Designing a minibinder against NAD(P)H dehydrogenase (quinone)

The target, NAD(P)H dehydrogenase (quinone) from Pseudomonadota: MKSSKTLVIVTHPDIHKSIINKRWLQELQKNPELVTIHQLHEQYPDGKIDVAAEQKLLLEHDTIILQFPLYWFSTPPLLKQWQDEVLTHGFAYGRGTEKLAGKRIGAAVSAGIKEVDYRKSGRYHYTLEELLRPLRVTIEYISAEYLPAFACYGIESGISEEELDANAAQYLQYIRDLTPASCDIAD

The starting binder: MSEEDKLWEMRKEGLIIFRGEVDRFPLAKQREYKRRFYRALRRVVESEGKDKKALKEFLKVVKMVQ

Predicted starting complex, target first:
């Protein structure tokens, strides 16, 4: 059975203490017609992933967004475990078994460091997309389409309620723009 | 080689060509070609090659980027 909703896989080890990821989750929860929300830490508090259930969920969606905070320039550990355990030979890759081929997969990332510091000419001399390159390679290796990431930067510098609300609205619009309602294959 | 093997190899060859060539186009064309390519690929996979319109579109986009 195929869903037209975007699957949002949320990976935050303590979502209730998150400013950005909590606000994003709240915004998605107001729009159940648009998204299927899947919280990895809520579903697997002991870290024991049900691989068959995750694979079934992936098969049911054409568009998947991985939502997470940037921890040490990468994903939280449970999302890496999920990739290692769920994207198996004979399902995600391997001869005649690329079940995720043609799906659209991207990331929604909160980062503590300001965007200006992630530029090539900035303090750190690398961009967020460069840091996400291993994720992009993984998505492309399983023959899926890598979607440009959505980001909220600068959490460590503070964010006003107005900025937070504006960013959450932008996130929702990003999700809406992923829906290809008018793009069928031409007859 | 079986018909299933031929379909799979054709699909993989097209994917290799597409990923190797698409980035040289202007961004607007990259977005158009990626949308068409991956949607067609998804339909070919889901139909096990029986959606012939999707298969034709897949091959067409591969040719357009060559």

All structures and binding effects here are model predictions, not experimental measurements.

What happens if the starting binder receives Arg43Ala/Lys53Arg? The mutant ranks far lower and is dropped. Binder Arg43 originally lies against target Ile185, while Lys53 forms a salt bridge with target Asp187. Arginine preserves the charge at 53, whereas alanine removes most of the side chain at 43. The model cannot place this mutant reliably, so the cause remains open.

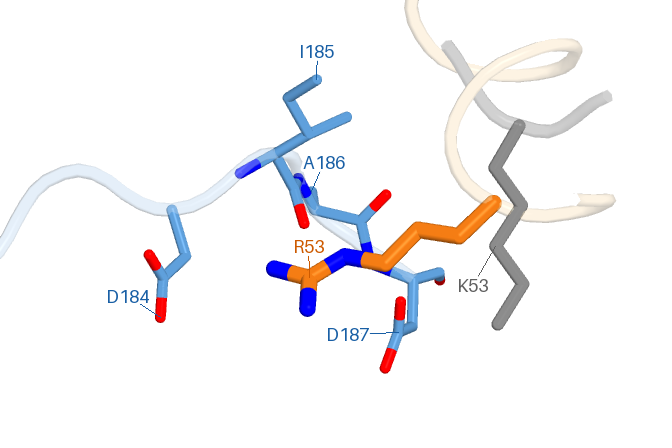
Lys53Arg, overlaid on the earlier design's pose, near target Ile185 and Asp187, with the old side chain gray, the new one orange and target residues blue. Each close-up shows one of several predicted models, with close polar atoms joined by dashes; the text follows the consensus of the predictions, so the two can differ.

How about Lys12Gln/Val22Ile, both in the binder's first helix? The pair is predicted to be harmless but no better, so the starting design stays. Neutral Gln12 gives up lysine's salt bridge with target Glu98 and only grazes Glu98 and Ser143. Position 22 makes no lasting contact either way. Binder Trp8 gains a hydrogen bond to Glu98, which may offset the lost bridge.

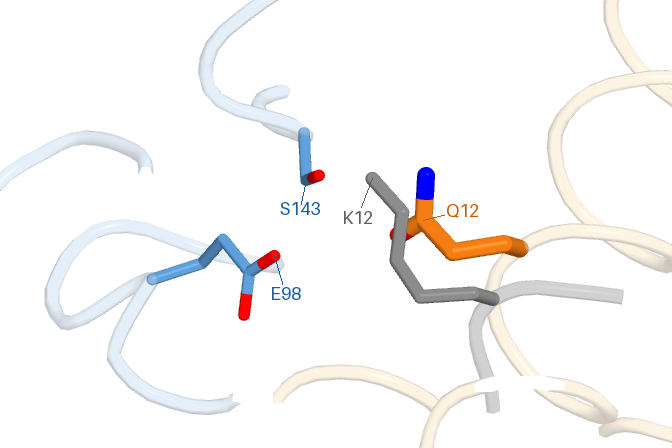
Lys12Gln beside target Glu98 and Ser143.

And if the mutations are Lys12Gln/Arg35Asp? Computed binding goes up sharply, and this becomes the best design so far. Gln12 behaves as before, which points toward position 35 in the second helix. Yet Arg35 had no stable target contact, and Asp35 sits near the like charge of target Glu145. The contacts do not explain the gain.

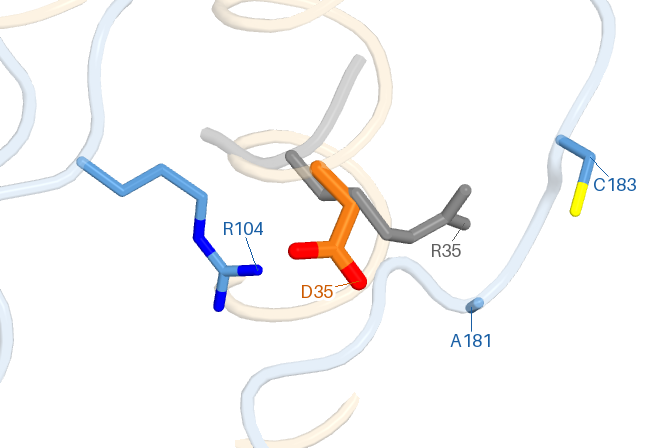
Arg35Asp with target Arg104, Ala181 and Cys183.

Building on that design, what does Arg39Lys/Ala54Ser do? The ranking is essentially unchanged, and neither mutation is kept. Binder Arg39 brushes target Pro180, Cys183 and Ile185, while lysine, also positive, settles against Cys183. In the third helix, Ser54 loses alanine's faint contact with Ile185. Binder Arg43 and Glu57 also leave Ile185, suggesting that these contacts have some slack.

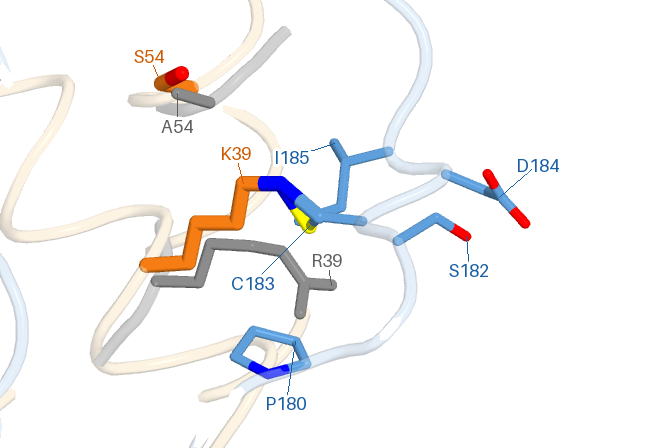
Arg39Lys and Ala54Ser near target Pro180, Cys183 and Ile185.

What should we expect from Ala40Leu/Arg42Lys? By the model, this mutant is much less likely to bind, and it is discarded. Binder Arg42 rests against target Asp62, Gly102 and Lys103, forming a salt bridge with Asp62 and a hydrogen bond to the Gly102 backbone. Lysine keeps the bridge but loses the hydrogen bond and the Lys103 contact, and comes close to the target's positive Lys2. Leu40 packs more fully on target Ile185 than alanine did, and binder Val45 reaches target Ala101, but these gains apparently fall short.

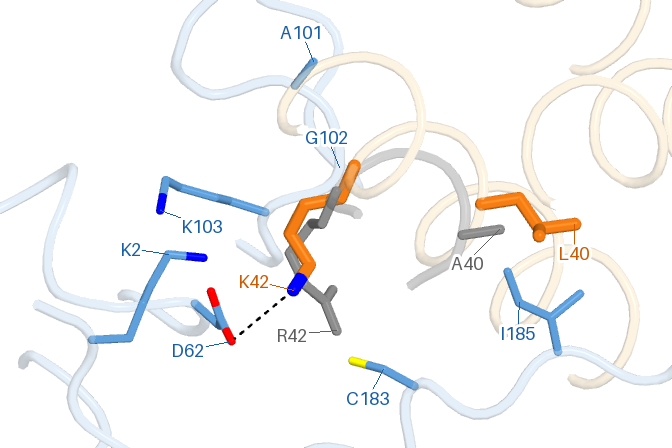
Arg42Lys and Ala40Leu with target Lys2, Asp62, Gly102, Lys103 and Ile185.

How does Arg19Trp/Arg39Asp fare? It is predicted to be very harmful and is not kept. Binder Arg19, in the first helix, hydrogen bonds to the backbone of target Glu140 and Ala144, a job poorly suited to tryptophan's rigid ring with its single donor. Asp39 brings negative charge toward the target's acidic tail. Either could matter, and there is no trustworthy pose to inspect.

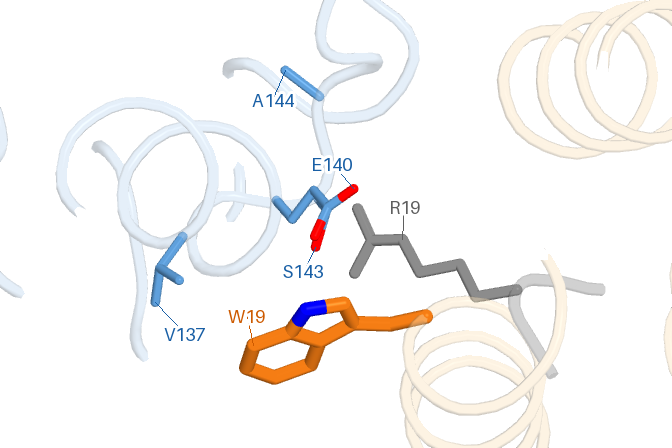
Arg19Trp with target Glu140, Ser143 and Ala144.

What about two lysines, Arg31Lys/Arg42Lys? Computed binding drops steeply, so the best design so far stands. Position 31 has no regular target contact with either residue. Lys42 keeps the salt bridge to target Asp62 and this time touches Lys103, but again approaches Lys2 and loses the Gly102 hydrogen bond. Binder Lys34 also nears target Arg136, a like charge. Two large losses share Arg42Lys, suggesting that arginine's branched tip matters because it can serve an acid and a backbone oxygen at once.

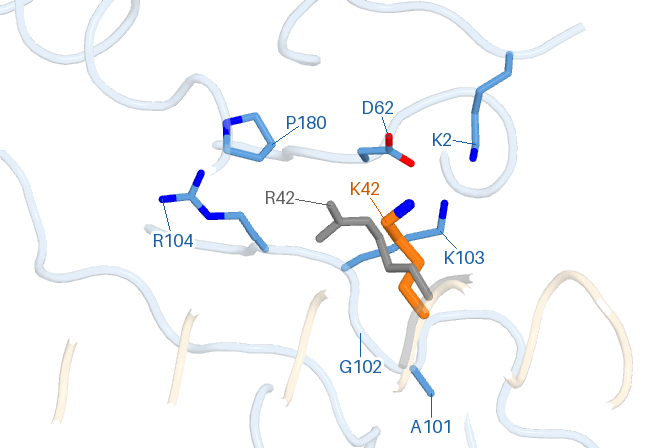
Arg42Lys with target Lys2, Asp62, Gly102 and Lys103.

Where does Trp8Tyr/Asp35Arg land? It ranks much lower and is set aside. Binder Trp8 lies against target Arg95 and Gly96 and hydrogen bonds to Glu98. The smaller tyrosine touches Arg95 and Glu98 but loses Gly96 and the hydrogen bond. The restored Arg35 again finds no partner, and binder Lys34 sits near target Arg136, as it did at the start. This mutant alone cannot separate the two mutations.

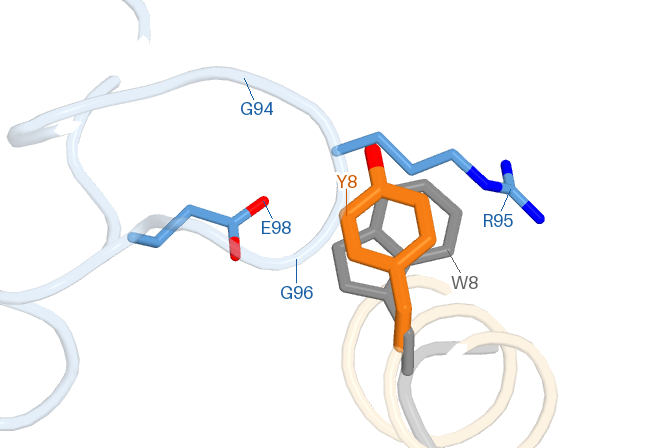
Trp8Tyr beside target Arg95, Gly96 and Glu98.

What, then, of Trp8Tyr/Ile16Arg? The pair is predicted to be helpful, and both mutations join the best design so far. Tyr8 now covers target Arg95, Gly96 and Glu98, and binder Gln12 gains a hydrogen bond to target Ser143. Position 16 has no persistent contact before or after, and neither mutation can take sole credit. Since tyrosine is tolerated here, the preceding loss probably came from giving up Asp35.

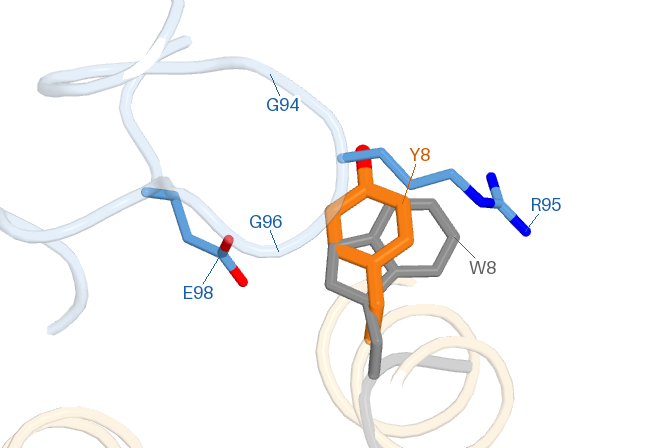
Trp8Tyr with target Gly94, Arg95, Gly96 and Glu98.

From this new design, what follows Arg19Met/Tyr38Arg? The mutant is far less likely to bind, by the model, and is not carried forward. Methionine's side chain cannot donate Arg19's hydrogen bonds to the backbone of target Glu140 and Ala144. Arg38 replaces a flat ring, which lay against target Gly102 and Glu145, with a flexible charged chain. Both losses are plausible causes, but the predicted complex is too uncertain to say more.

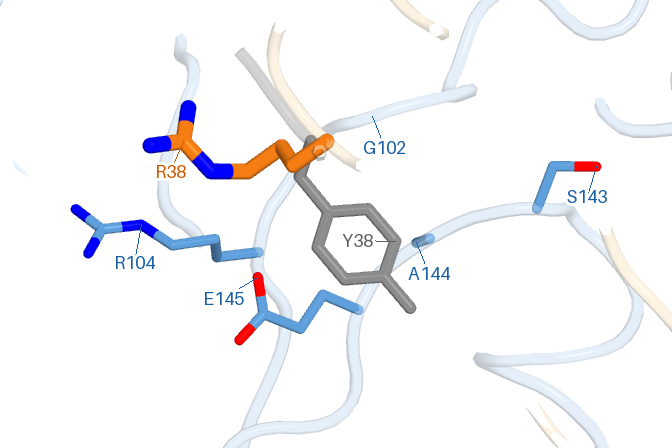
Tyr38Arg near target Gly102, Ala144 and Glu145.

How do the binder's leucines respond to Leu15Phe/Leu41Gln? Computed binding goes down heavily, and both leucines stay. Leu15 sits against target Ser143, and Leu41 against Ala101 and Gly102. Such small target residues let a nonpolar side chain come close to the backbone. Phenylalanine may be too bulky or glutamine too polar, though no dependable pose emerges to test either idea.

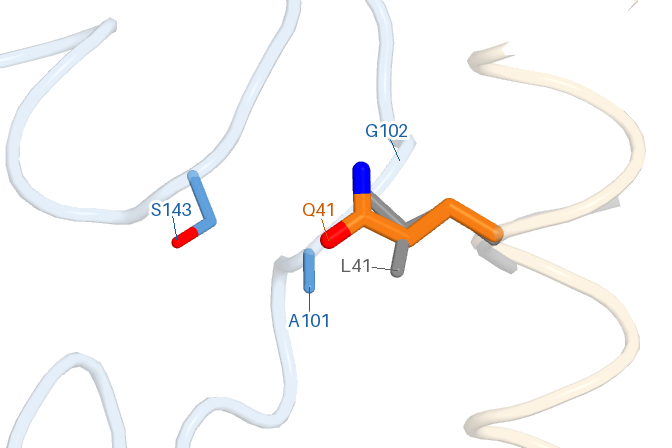
Leu41Gln with target Ala101, Gly102 and Ser143.

What do two aromatic rings do, as in Arg43Tyr/Ala54Phe? They are predicted to be strongly harmful and are not adopted. Binder Arg43 leans on target Ile185, which Ala54 only just reaches. Rings could in principle pack on isoleucine, but these may crowd the site or disturb the binder's helices. Without a credible pose, that is conjecture.

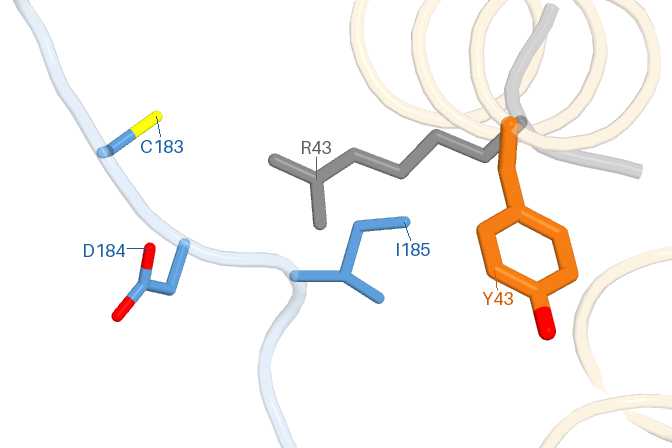
Arg43Tyr, overlaid on the earlier design's pose, near target Cys183, Asp184 and Ile185.

What is the effect of Glu9Asp/Glu46Met? The mutant ranks lower and is left behind. The shorter Asp9 retains the salt bridge with target Arg95. Met46 escapes glutamate's closeness to the like charge of target Asp62, but trades a salt bridge with Lys2 for simple packing. Binder Val45 gains contact with target Ala101. The lost bridge is the likelier cost, although it is not tested alone.

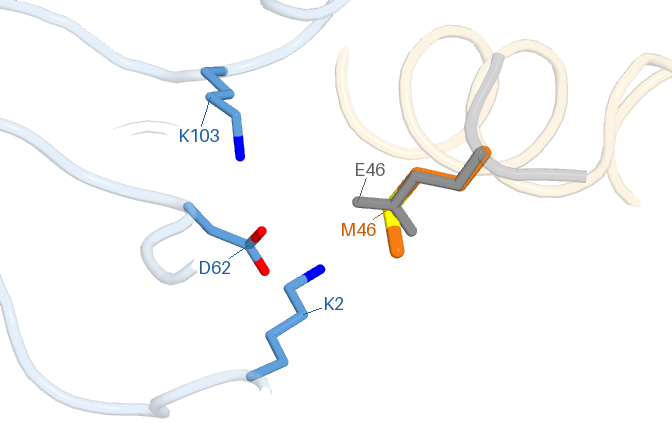
Glu46Met with target Lys2, Asp62 and Lys103.

Now consider Leu15His/Arg39Glu: which way does it go? Computed binding goes far down, and neither mutation is retained. His15 touches target Glu140 as well as Ser143, and Glu39 lies against target Ile185 as arginine did. Elsewhere, binder Tyr8 shifts from target Gly96 to Gly94, and Val45 meets target Ala101. Binder Arg19 exchanges both backbone hydrogen bonds for a salt bridge with Glu140. That may be a poor trade, or an acid at 39 may be unwelcome near the target's acidic tail.

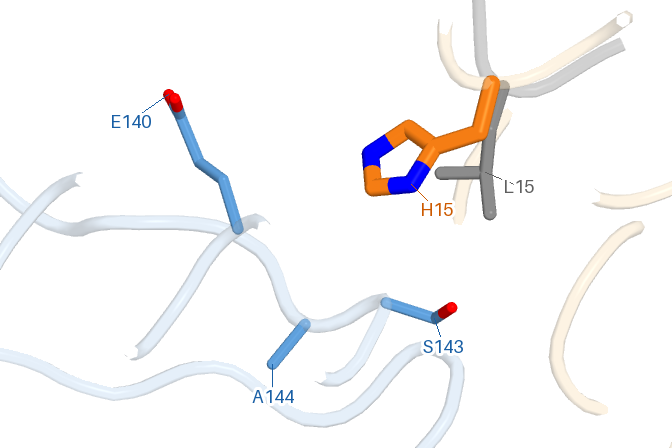
Leu15His beside target Glu140, Ser143 and Ala144.

What happens with Glu9Ala/Glu57Leu? By the model, it is less likely to bind, so both glutamates remain. Ala9 cannot form the salt bridge with target Arg95. Leu57, although hydrophobic, loses glutamate's contact with target Ile185, and binder Arg43 leaves Ile185 too. A new bridge from binder Arg39 to target Asp184 apparently does not compensate. Losing those Ile185 contacts was tolerated earlier, which casts suspicion on Glu9Ala.

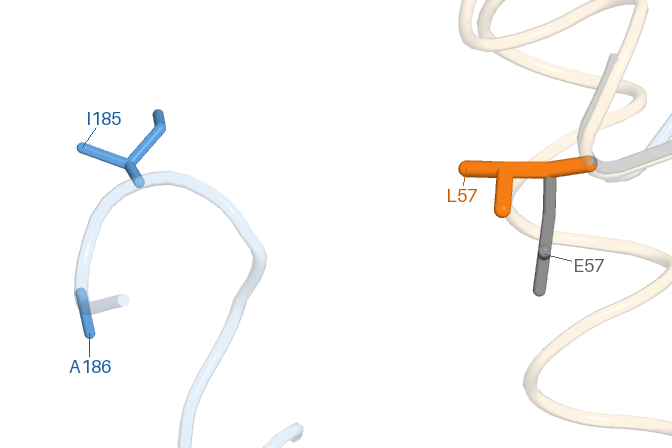
Glu57Leu near target Ile185 and Ala186.

The best design overall carries Trp8Tyr/Lys12Gln/Ile16Arg/Arg35Asp. It ranks far higher than the start, and its interface is predicted with confidence.

Its sequence: MSEEDKLYEMRQEGLRIFRGEVDRFPLAKQREYKDRFYRALRRVVESEGKDKKALKEFLKVVKMVQ

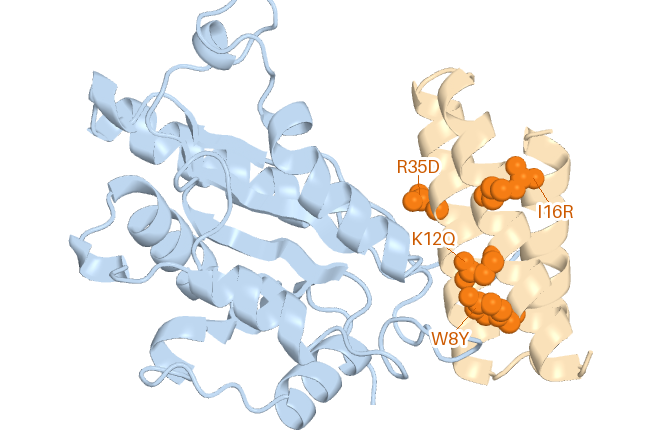
The whole final complex, with the target pale blue, the binder pale orange and the side chains that differ from the start as orange spheres.

So what does this target want? Along the binder's first helix, the predictions favor acids at 5 and 9 facing target Arg95, an aromatic ring at 8 over the Arg95 to Glu98 loop, and Arg11 paired with Glu98. Gln12 and Leu15 meet target Ser143, while Arg19 donates hydrogen bonds to the backbone of Glu140 and Ala144. Arg16 accompanies a gain without a clear role of its own.

In the second helix, the predictions favor Tyr38 and Leu41 against target Gly102, Arg42 linking that residue's backbone to Asp62, and Glu46 opposite Lys2. They also favor aspartate over arginine at 35, for reasons the contacts do not reveal. The target's tail is met by a positive residue at 39, by Arg43 and Glu57 at Ile185, and by Lys53 at Asp187.

The predictions argue against lysine at 42, acids at 39, replacing Arg19, Leu15 or Arg43, and removing the acids at 9 and 46. Because mutations came in pairs, each warning is an inference. Overall, the model favors preserving arginine's hydrogen bonds to the target backbone, which a salt bridge alone does not appear to replace.